Binding an acyl carrier protein with an antibody Fv

The target is an acyl carrier protein from Bacteroidales.

Target sequence: MTKEEIIEKVNPLLAEEFEVEESDITPDAVIKDALELDSLSLVDLVAVIEHTFKVKIPAADLPTVKTFEDLYNYIESHQA

Starting Fv, numbered sequentially along each chain: VH: QITLKESGPTLVKPTQTLTLTCTVSGFQRTFNTDHWIRQPPGKALEWLGVIDYEDDISYNAAFMSRLTITKDNSKNQVVLTMNNMDPVDTATYYCARGHGGRYLFAYWGQGTLVTVSS VL: DIQMTQSPSSLSASVGDRVTITCKASQDIDGELAWYQQKPGKAPKLLIYDYTNRNTGVPDRFSGSGYGTDFTFTISSLQPEDIATYFCQQEKSLPLTFGQGTKLEIK

The predicted pose of the binder on its target:
């Protein structure tokens, strides 16, 4: 998948799962703030990504995935 | 924000079948795990079984011959059926929901006491 | 099945005391352990997951740690509202299993 294809697939899924507007999901936005994540809802984010793209985000990597741009890059570089 | 509520009979006679319904209201996540857990008076919690977001079911082997868990997504309900009830099955029965396909119980129903007595 | 052995079964402490509760797993669980608080007549509340991570909204005085199969739950400074039963749960394998609980009282 290209980065543009990843964005088009993941943004609607995140908007639906976390009950936010797709317009709140911009590359520069901080994921935690835009999705209003707490500790356990971060687990839901990881599940969406793993289920959708077959990409695992281990706990050790989570600090490197702060913005949606970071997330898109992470998915792009870790897809099989 | 999400609420779980158990409903069903509170008194059951020995040999009868217990049916409990867990109704889930509020926020709807995708990757839920829905569990039945019971607590006999003064004893530890006992996990009975789970149905996950892919409708895969697992039962505790100690109870599996008597248990059926089903789910009705149109009603947001998870149903426990337990056959051949015995006085030792007297317990508070809880439904609980886990996040992200995990078995961490972020949300619990208030519980319902089921007494099995002749 | 993985057995969770919790101790003590009951504990009495004063406000401000440091409280420690332990759970021992009968086999390796890779730190997949949660701690719950249950007040009388109420459903359990998740406090700690993955043996060290506080759930959102849980006060800093609650903490978890572990070494091998031995896990410790600590309240650094006991408050009156902390009166409850506390128990652990392993998430490593089915069937999920729980500690017997520790009833915590204020003396």
């Amino acid at each position: 998948m290209t980065k543009e294809e990843i964005i088009e697939k993941v943004n609607p899924l995140l908007a639906e799962e976390f009950e936010v507007e797709e317009s709140d999901i911009t590359p520069d936005a901080v994921i935690k703030d835009a999705l209003e994540l707490d500790s356990l809802s971060l687990v839901d984010l990881v599940a969406v990504i793993e289920h959708t793209f077959k990409v695992k985000i281990p706990a050790a990597d989570l600090p490197t995935v702060k913005t949606f741009e970071d997330l898109y890059n992470y998915i792009e570089s870790h897809q099989a | 924000q999400i609420t779980l509520k158990e409903s069903g009979p509170t008194l059951v006679k020995p040999t009868q079948t217990l049916t409990l319904t867990c109704t889930v209201s509020g926020f709807q996540r995708t990757f839920n795990t829905d569990h039945w857990i019971r607590q006999p008076p003064g004893k530890a919690l006992e996990w009975l079984g789970v149905i996950d977001y892919e409708d895969d079911i697992s039962y505790n082997a100690a109870f599996m011959s008597r248990l059926t868990i089903t789910k009705d997504n149109s009603k947001n309900q998870v149903v426990l059926t337990m056959n051949n009830m015995d006085p030792v099955d007297t317990a508070t029965y809880y439904c609980a929901r886990g996040h992200g396909g995990r078995y961490l119980f972020a949300y619990w129903g208030q519980g319902t006491l089921v007494t099995v007595s002749s | 099945d993985i057995q969770m052995t919790q101790s003590p079964s009951s504990l009495s402490a004063s406000v401000g005391d440091r409280v420690t509760i332990t759970c021992k797993a009968s086999q390796d669980i890779d730190g997949e352990l949660a701690w719950y608080q249950q007040k009388p007549g109420k459903a359990p509340k998740l406090l700690i997951y993955d043996y060290t991570n506080r759930n959102t909204g849980v006060p800093d005085r609650f903490s978890g740690s572990g070494y091998g199969t031995d896990f410790t739950f600590t309240i650094s400074s006991l408050q009156p509202e902390d009166i409850a039963t506390y128990f652990c749960q392993q998430e490593k394998s089915l069937p999920l299993t729980f500690g017997q609980g520790t009833k915590l009282e204020i003396k």

The structures here are computer models, so every effect on binding is a prediction rather than a measurement.

Problem 1. The binder's heavy and light chains are marked H: and L:, while target residues have no prefix. L:Asn55, in CDR-L2, hydrogen bonds to Ser39. What does the mutation L:Asn55 to Lys do?

Solution. Predicted affinity is about the same, and the starting Fv remains the working design. Lysine gives up the hydrogen bond and rests against Leu40, apparently an even trade.

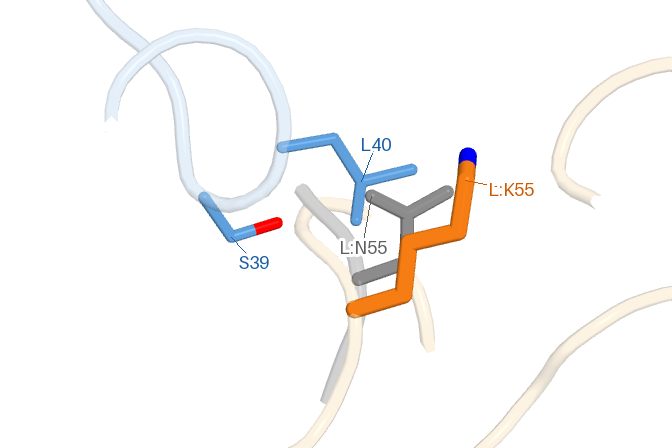
L:Asn55 to Lys beside Ser39 and Leu40, with the old side chain in gray, the new one in orange and target residues in blue. These views use one predicted model apiece and draw its polar contacts as dashes; some don't hold up in repeat predictions, and the text doesn't count them.

Problem 2. H:Phe27, in CDR-H1, lies against Glu19. How does H:Phe27 to Leu compare?

Solution. It scores level with the working design and is not kept. Leucine also reaches Glu19, which suggests that this contact needs no aromatic ring.

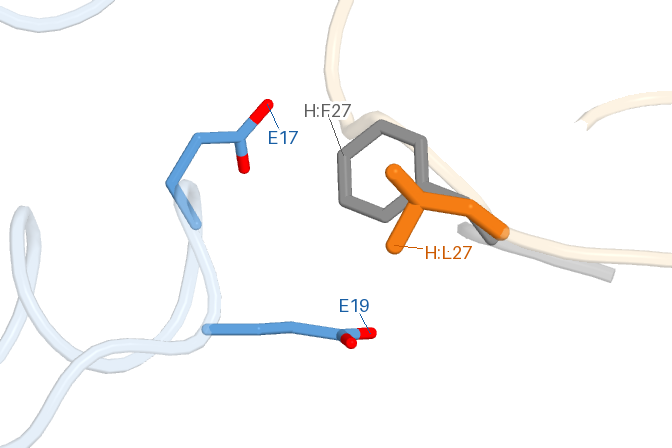
H:Phe27 to Leu near Glu17 and Glu19.

Problem 3. What happens when L:Asn55 to Asp puts a negative charge on the residue that hydrogen bonds to Ser39?

Solution. Predicted affinity holds steady, and asparagine stays. Like lysine, aspartate exchanges the Ser39 bond for contact with Leu40. With opposite charges faring alike, charge seems to matter little here.

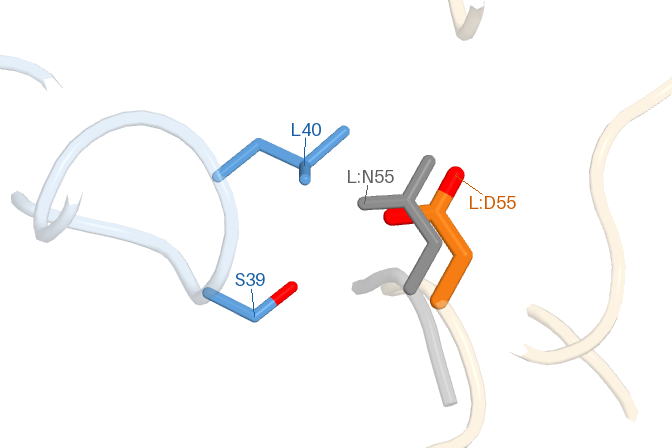
L:Asn55 to Asp beside Ser39 and Leu40.

Problem 4. H:Phe31 covers the helical residues Ala47, Val48 and His51. The framework residue L:Tyr49 touches Ser39 and Leu40 and hydrogen bonds to the Ser39 backbone. What follows from H:Phe31 to Asp together with L:Tyr49 to Trp?

Solution. Predicted affinity decreases, and both mutations are dropped. The modeled complex is too uncertain to show new contacts. Aspartate may suit a largely nonpolar patch poorly, or tryptophan may be too bulky, but this step cannot separate the two.

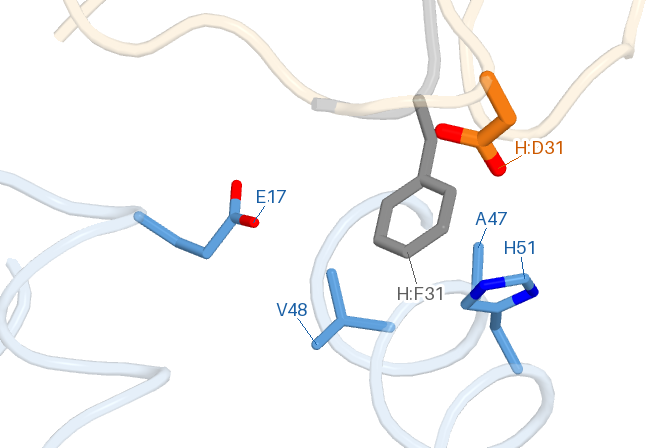
H:Phe31 to Asp with Glu17, Ala47, Val48 and His51.

Problem 5. H:His99, in CDR-H3, sits against Asp44 and hydrogen bonds to it. What is the effect of H:His99 to Trp?

Solution. The variant scores far below the working design and is set aside. It cannot be placed reliably on the target. One possible reason is that the larger ring has no room beside the Asp44 helix.

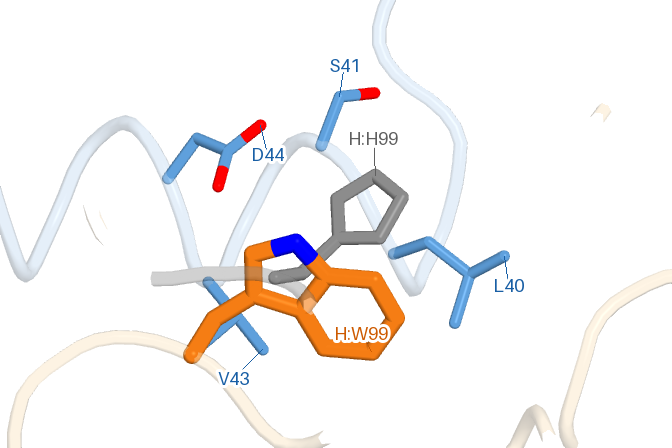
H:His99 to Trp among Leu40, Ser41, Val43 and Asp44.

Problem 6. H:Glu54, in CDR-H2, only grazes His51. What does shortening it, with H:Glu54 to Asp, do?

Solution. There is no clear change in predicted affinity, so glutamate stays. Aspartate makes no lasting contact with the target, and the original touch probably contributes little.

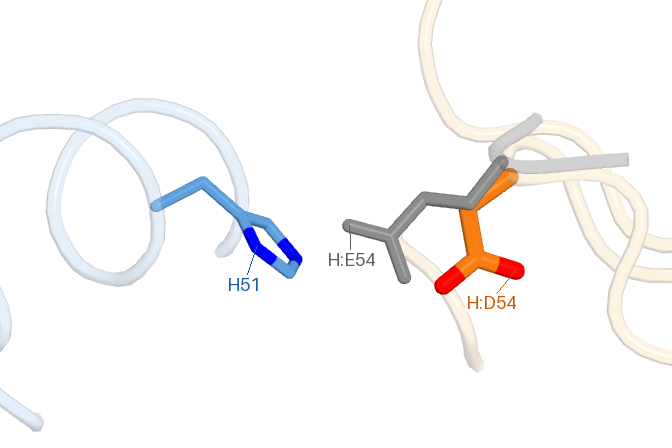
H:Glu54 to Asp near His51.

Problem 7. H:His99 hydrogen bonds to Asp44, and L:Asn55 to Ser39. How does the pair H:His99 to Ala and L:Asn55 to Val fare?

Solution. Predicted affinity increases, and this becomes the working design. Both hydrogen bonds go: alanine just brushes Val43 and Asp44, while valine meets Leu40. L:Tyr49 gains contact with Val43, and both it and L:Leu46 lose Leu40. A small residue at H:99 may relieve crowding, consistent with the tryptophan result, and valine may be a good nonpolar partner for Leu40. Neither mutation is tested alone, so the gain belongs to the pair.

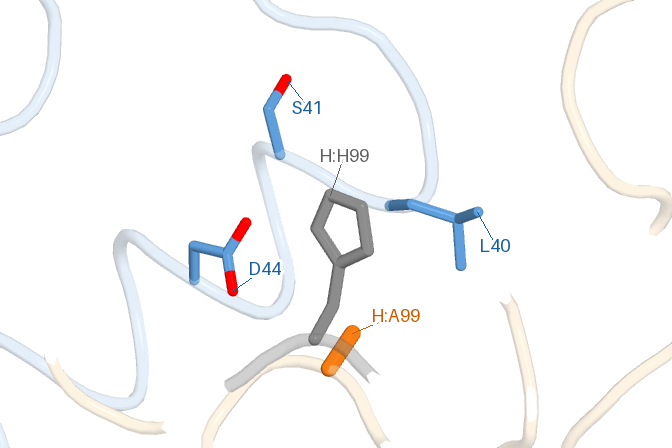
H:His99 to Ala beside Leu40, Ser41 and Asp44.

Problem 8. H:Phe27 still leans on Glu19. What comes of H:Phe27 to Pro?

Solution. The variant roughly ties with the working design and is not adopted. Proline hardly reaches Glu19, so that contact appears dispensable.

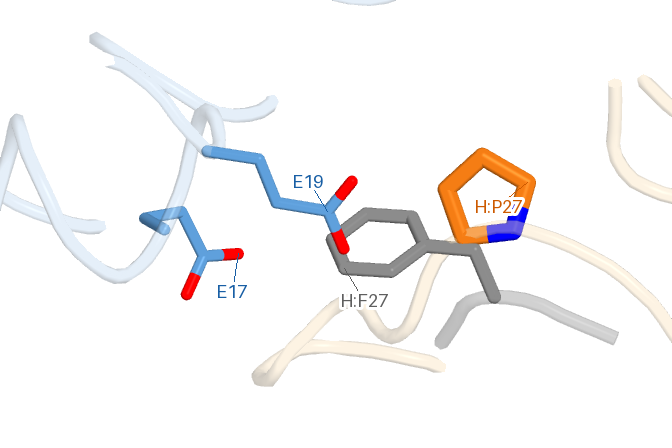
H:Phe27 to Pro near Glu17 and Glu19.

Problem 9. L:Leu94, in CDR-L3, has no consistent contact with the target. What does L:Leu94 to Ser do?

Solution. Predicted affinity is essentially unchanged, and leucine stays. Serine does not engage the target either, as expected for a position outside the interface.

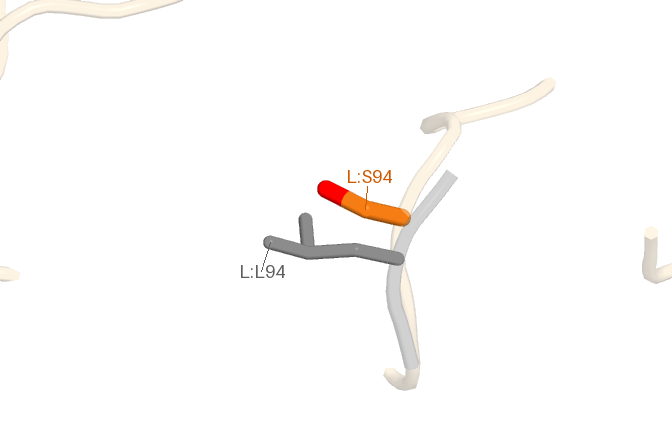
L:Leu94 to Ser, with no target residue close enough to show.

Problem 10. H:Tyr53, in CDR-H2, rests against His51. What happens when H:Tyr53 to Phe removes its hydroxyl?

Solution. The variant scores above the working design and replaces it. The ring still meets His51, and H:Phe27 picks up contact with Glu17. Perhaps the hydroxyl is costly to take out of water here, though the contacts do not settle the reason.

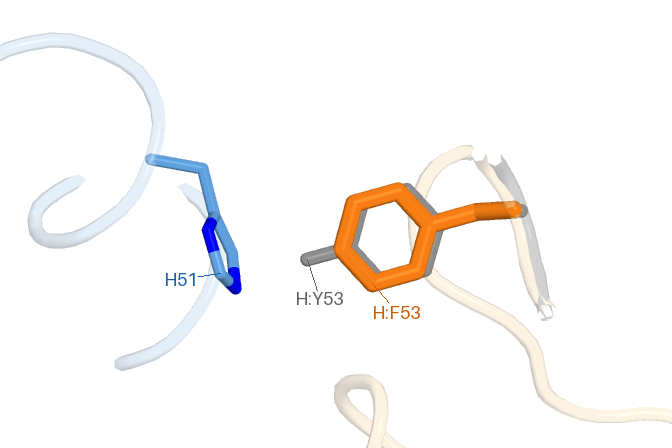
H:Tyr53 to Phe beside His51.

Problem 11. H:Leu104, in CDR-H3, makes no sustained contact with the target. How does H:Leu104 to Phe compare?

Solution. Predicted affinity increases, and the mutation joins the working design. Phenylalanine reaches Leu40 and Val43, and H:Tyr107 also settles against Leu40, while H:Phe27 leaves Glu17 and Glu19. The larger side chain probably helps by covering a hydrophobic patch that leucine falls short of.

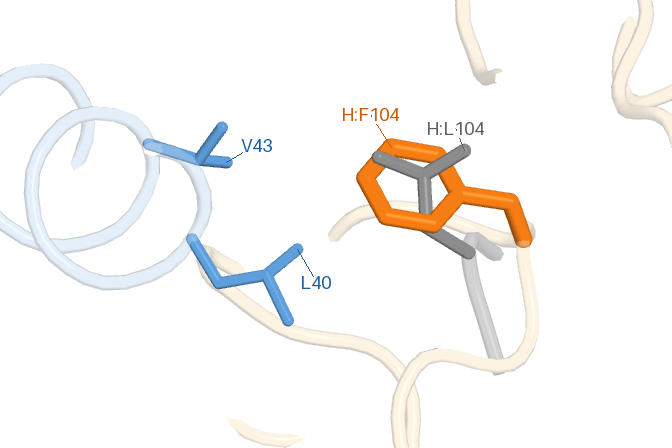
H:Leu104 to Phe with Leu40 and Val43.

Problem 12. H:Arg29, in CDR-H1, forms a salt bridge with Asp44, hydrogen bonds to the Glu17 backbone, and lies along both residues and Phe18. What is the result of H:Arg29 to Asp?

Solution. Predicted affinity decreases sharply, so arginine stays. Aspartate loses those interactions and puts a negative charge close to Glu17 and Asp44. H:Tyr107 also loses Leu40, while H:Phe27 regains Glu19. Turning attraction into repulsion between these acids is the likely cause.

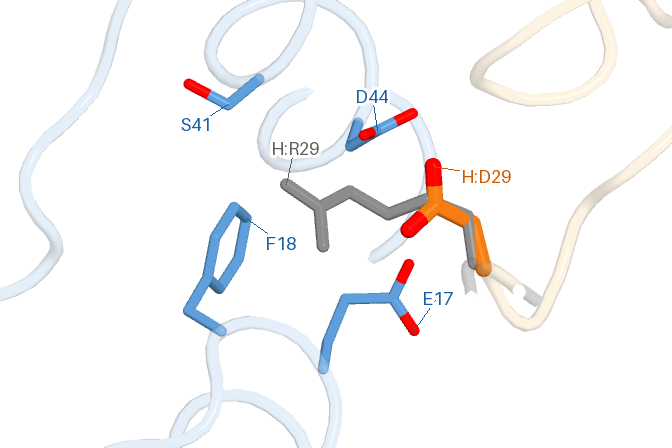
H:Arg29 to Asp among Glu17, Phe18, Ser41 and Asp44.

Problem 13. H:Ala106, in CDR-H3, and L:Val55 both touch Leu40. What do H:Ala106 to Arg and L:Val55 to Pro do together?

Solution. The pair scores far below the working design and is discarded. Both new residues still touch Leu40, and arginine adds a salt bridge to Asp38. L:Tyr49 replaces H:Tyr107 against Leu40, and H:Phe27 returns to Glu19. These contacts do not explain so large a loss. A bulky charge beside the hydrophobic patch, or proline's constraint on CDR-L2, could be responsible.

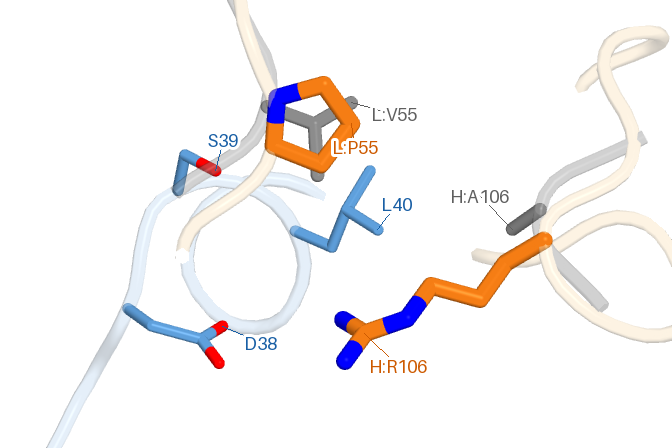
H:Ala106 to Arg and L:Val55 to Pro around Asp38, Ser39 and Leu40.

Problem 14. H:Gly100, in CDR-H3, hydrogen bonds to Asp44 through its backbone. What happens with H:Gly100 to Ser?

Solution. There is a large decrease in predicted affinity, and glycine is retained. Serine touches and hydrogen bonds to His51, but the Asp44 bond is gone. H:Arg29 no longer lies against Glu17, H:Tyr107 leaves Leu40, and H:Phe27 meets Glu19. Even a small side chain here seems to shift how the binder sits.

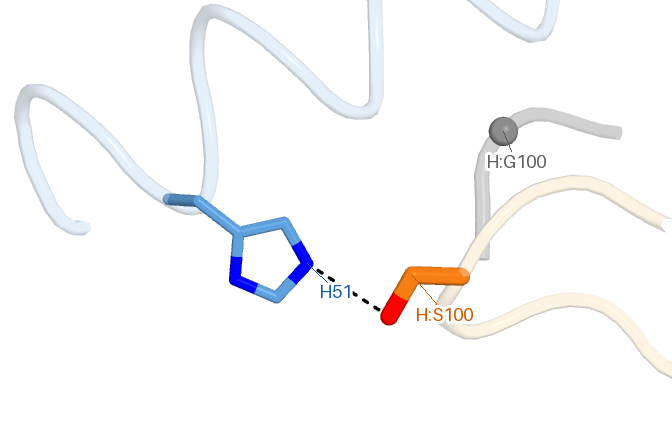
H:Gly100 to Ser near His51, with the old binder superimposed on the new pose.

Problem 15. H:Thr30, in CDR-H1, hydrogen bonds to Glu17 through its backbone and side chain, while H:Phe53 rests on His51. How does H:Thr30 to Arg with H:Phe53 to His fare?

Solution. It scores below the working design, and neither mutation is kept. Arginine preserves the backbone bond and forms salt bridges with Glu16 and Glu17, while histidine only skims His51. The new charge pairs may not repay the loss of threonine's hydroxyl bond, the phenyl ring's contact, or both.

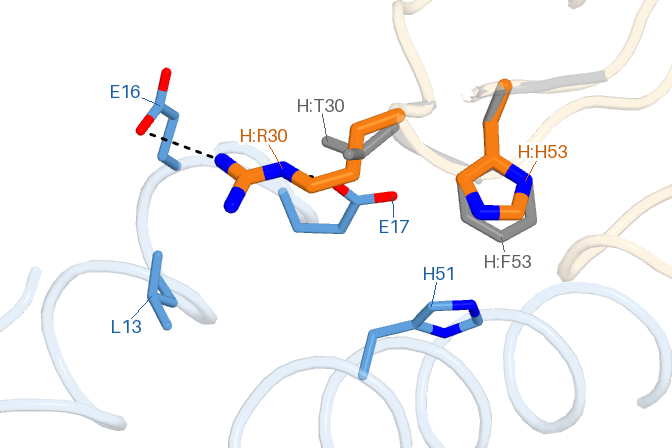
H:Thr30 to Arg and H:Phe53 to His with Leu13, Glu16, Glu17 and His51.

Problem 16. H:Thr33, in CDR-H1, has no regular partner on the target. What does H:Thr33 to Asn do?

Solution. Predicted affinity decreases, so threonine stays. Asparagine finds no partner either, but H:Ala99 now presses against Leu40 and Val43, and H:Tyr107 loses Leu40. The effect is probably indirect, perhaps through the positioning of CDR-H3.

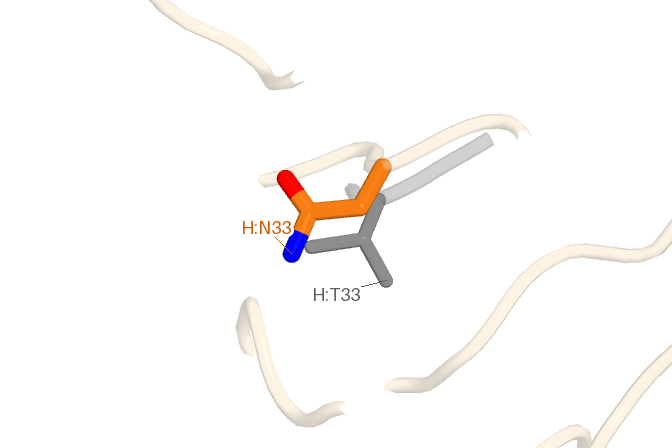
H:Thr33 to Asn, with no target residue near enough to draw.

Problem 17. H:Arg29 spans Glu17, Phe18 and Asp44, and the H:Gly100 backbone also bonds to Asp44. What follows from H:Arg29 to Ser with H:Gly100 to Met?

Solution. The variant scores far below the working design, which stands. The model gives no dependable arrangement from which to read contacts. Both partners of Asp44 change at once, and the earlier steps at these positions suggest that either mutation could be costly.

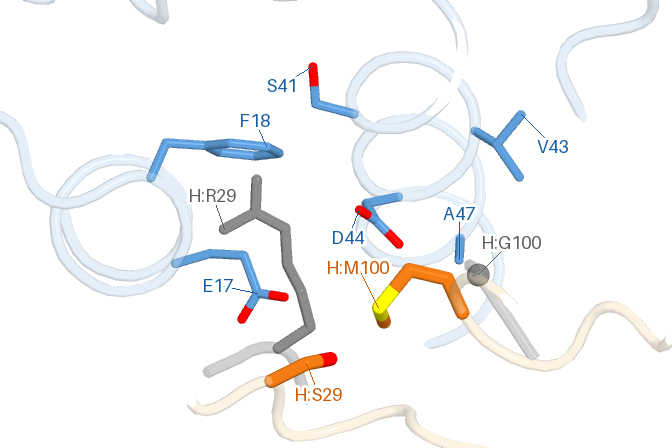
H:Arg29 to Ser and H:Gly100 to Met, overlaid on the earlier design's pose, with Glu17, Phe18, Ser41, Val43, Asp44 and Ala47.

Problem 18. H:Thr30 hydrogen bonds to Glu17, and L:Tyr49 touches Val43. What is the effect of H:Thr30 to Glu with L:Tyr49 to Asp?

Solution. Predicted affinity decreases greatly, and the pair is dropped. Glutamate sits near the like charge of Glu17, aspartate has no stable target contact, and H:Arg29 stops resting against Glu17. Elsewhere H:Arg102 meets Val43, and L:Tyr51 touches Val46 and hydrogen bonds to the Ile57 backbone, suggesting a shifted fit. Repulsion and the loss of tyrosine's cover over Val43 may both contribute.

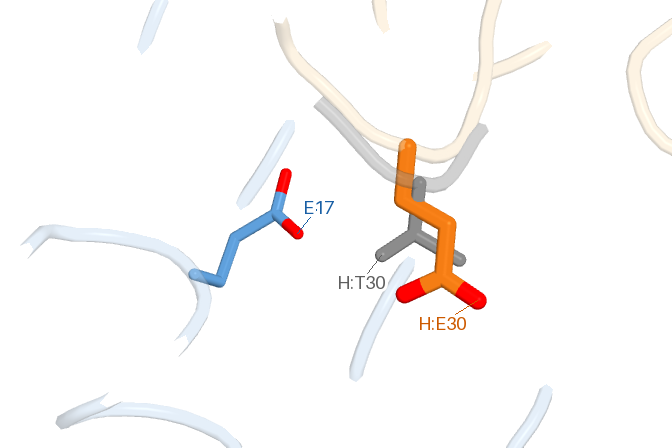
H:Thr30 to Glu beside Glu17.

The best design overall is the working design from step 11, which carries H:Tyr53 to Phe, H:His99 to Ala, H:Leu104 to Phe and L:Asn55 to Val. It scores far above the start in predicted affinity, and its interface is modeled with confidence.

Final Fv: VH: QITLKESGPTLVKPTQTLTLTCTVSGFQRTFNTDHWIRQPPGKALEWLGVIDFEDDISYNAAFMSRLTITKDNSKNQVVLTMNNMDPVDTATYYCARGAGGRYFFAYWGQGTLVTVSS VL: DIQMTQSPSSLSASVGDRVTITCKASQDIDGELAWYQQKPGKAPKLLIYDYTNRVTGVPDRFSGSGYGTDFTFTISSLQPEDIATYFCQQEKSLPLTFGQGTKLEIK

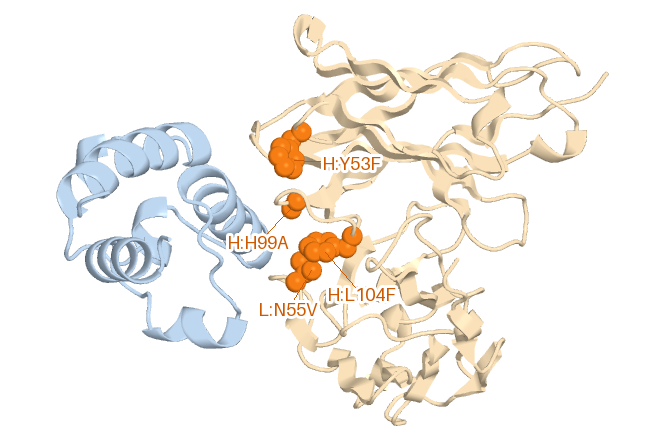
The final complex, with the target in pale blue, the binder in pale orange and side chains that differ from the start as orange spheres.

At the target's acidic Glu17 and Asp44, the predictions favor a well-placed positive charge and hydrogen bond donors: arginine at H:29 between the two, threonine at H:30 on Glu17, and glycine at H:100 offering its backbone to Asp44.

Around Leu40 and Val43, they favor nonpolar cover. Phenylalanine at H:104 is the clearest case, accompanied by H:Ala106, H:Tyr107 and L:Tyr49, with alanine at H:99 and valine at L:55 favored as a pair. Farther along the helix, H:Phe31 covers Ala47, Val48 and His51, and phenylalanine is preferred to tyrosine at H:53. L:Thr56 touches Asp38 and hydrogen bonds to Ser39, although no step tests it. Positions H:27, H:54 and L:94 tolerate the mutations tried.

The predictions argue against acidic side chains facing Glu17 or Asp44, a bulky ring at H:99, an added side chain at H:100 and asparagine at H:33. They also caution against judging a variant by its new salt bridges, since those that gain them at Asp38 or at Glu16 and Glu17 still lose predicted affinity.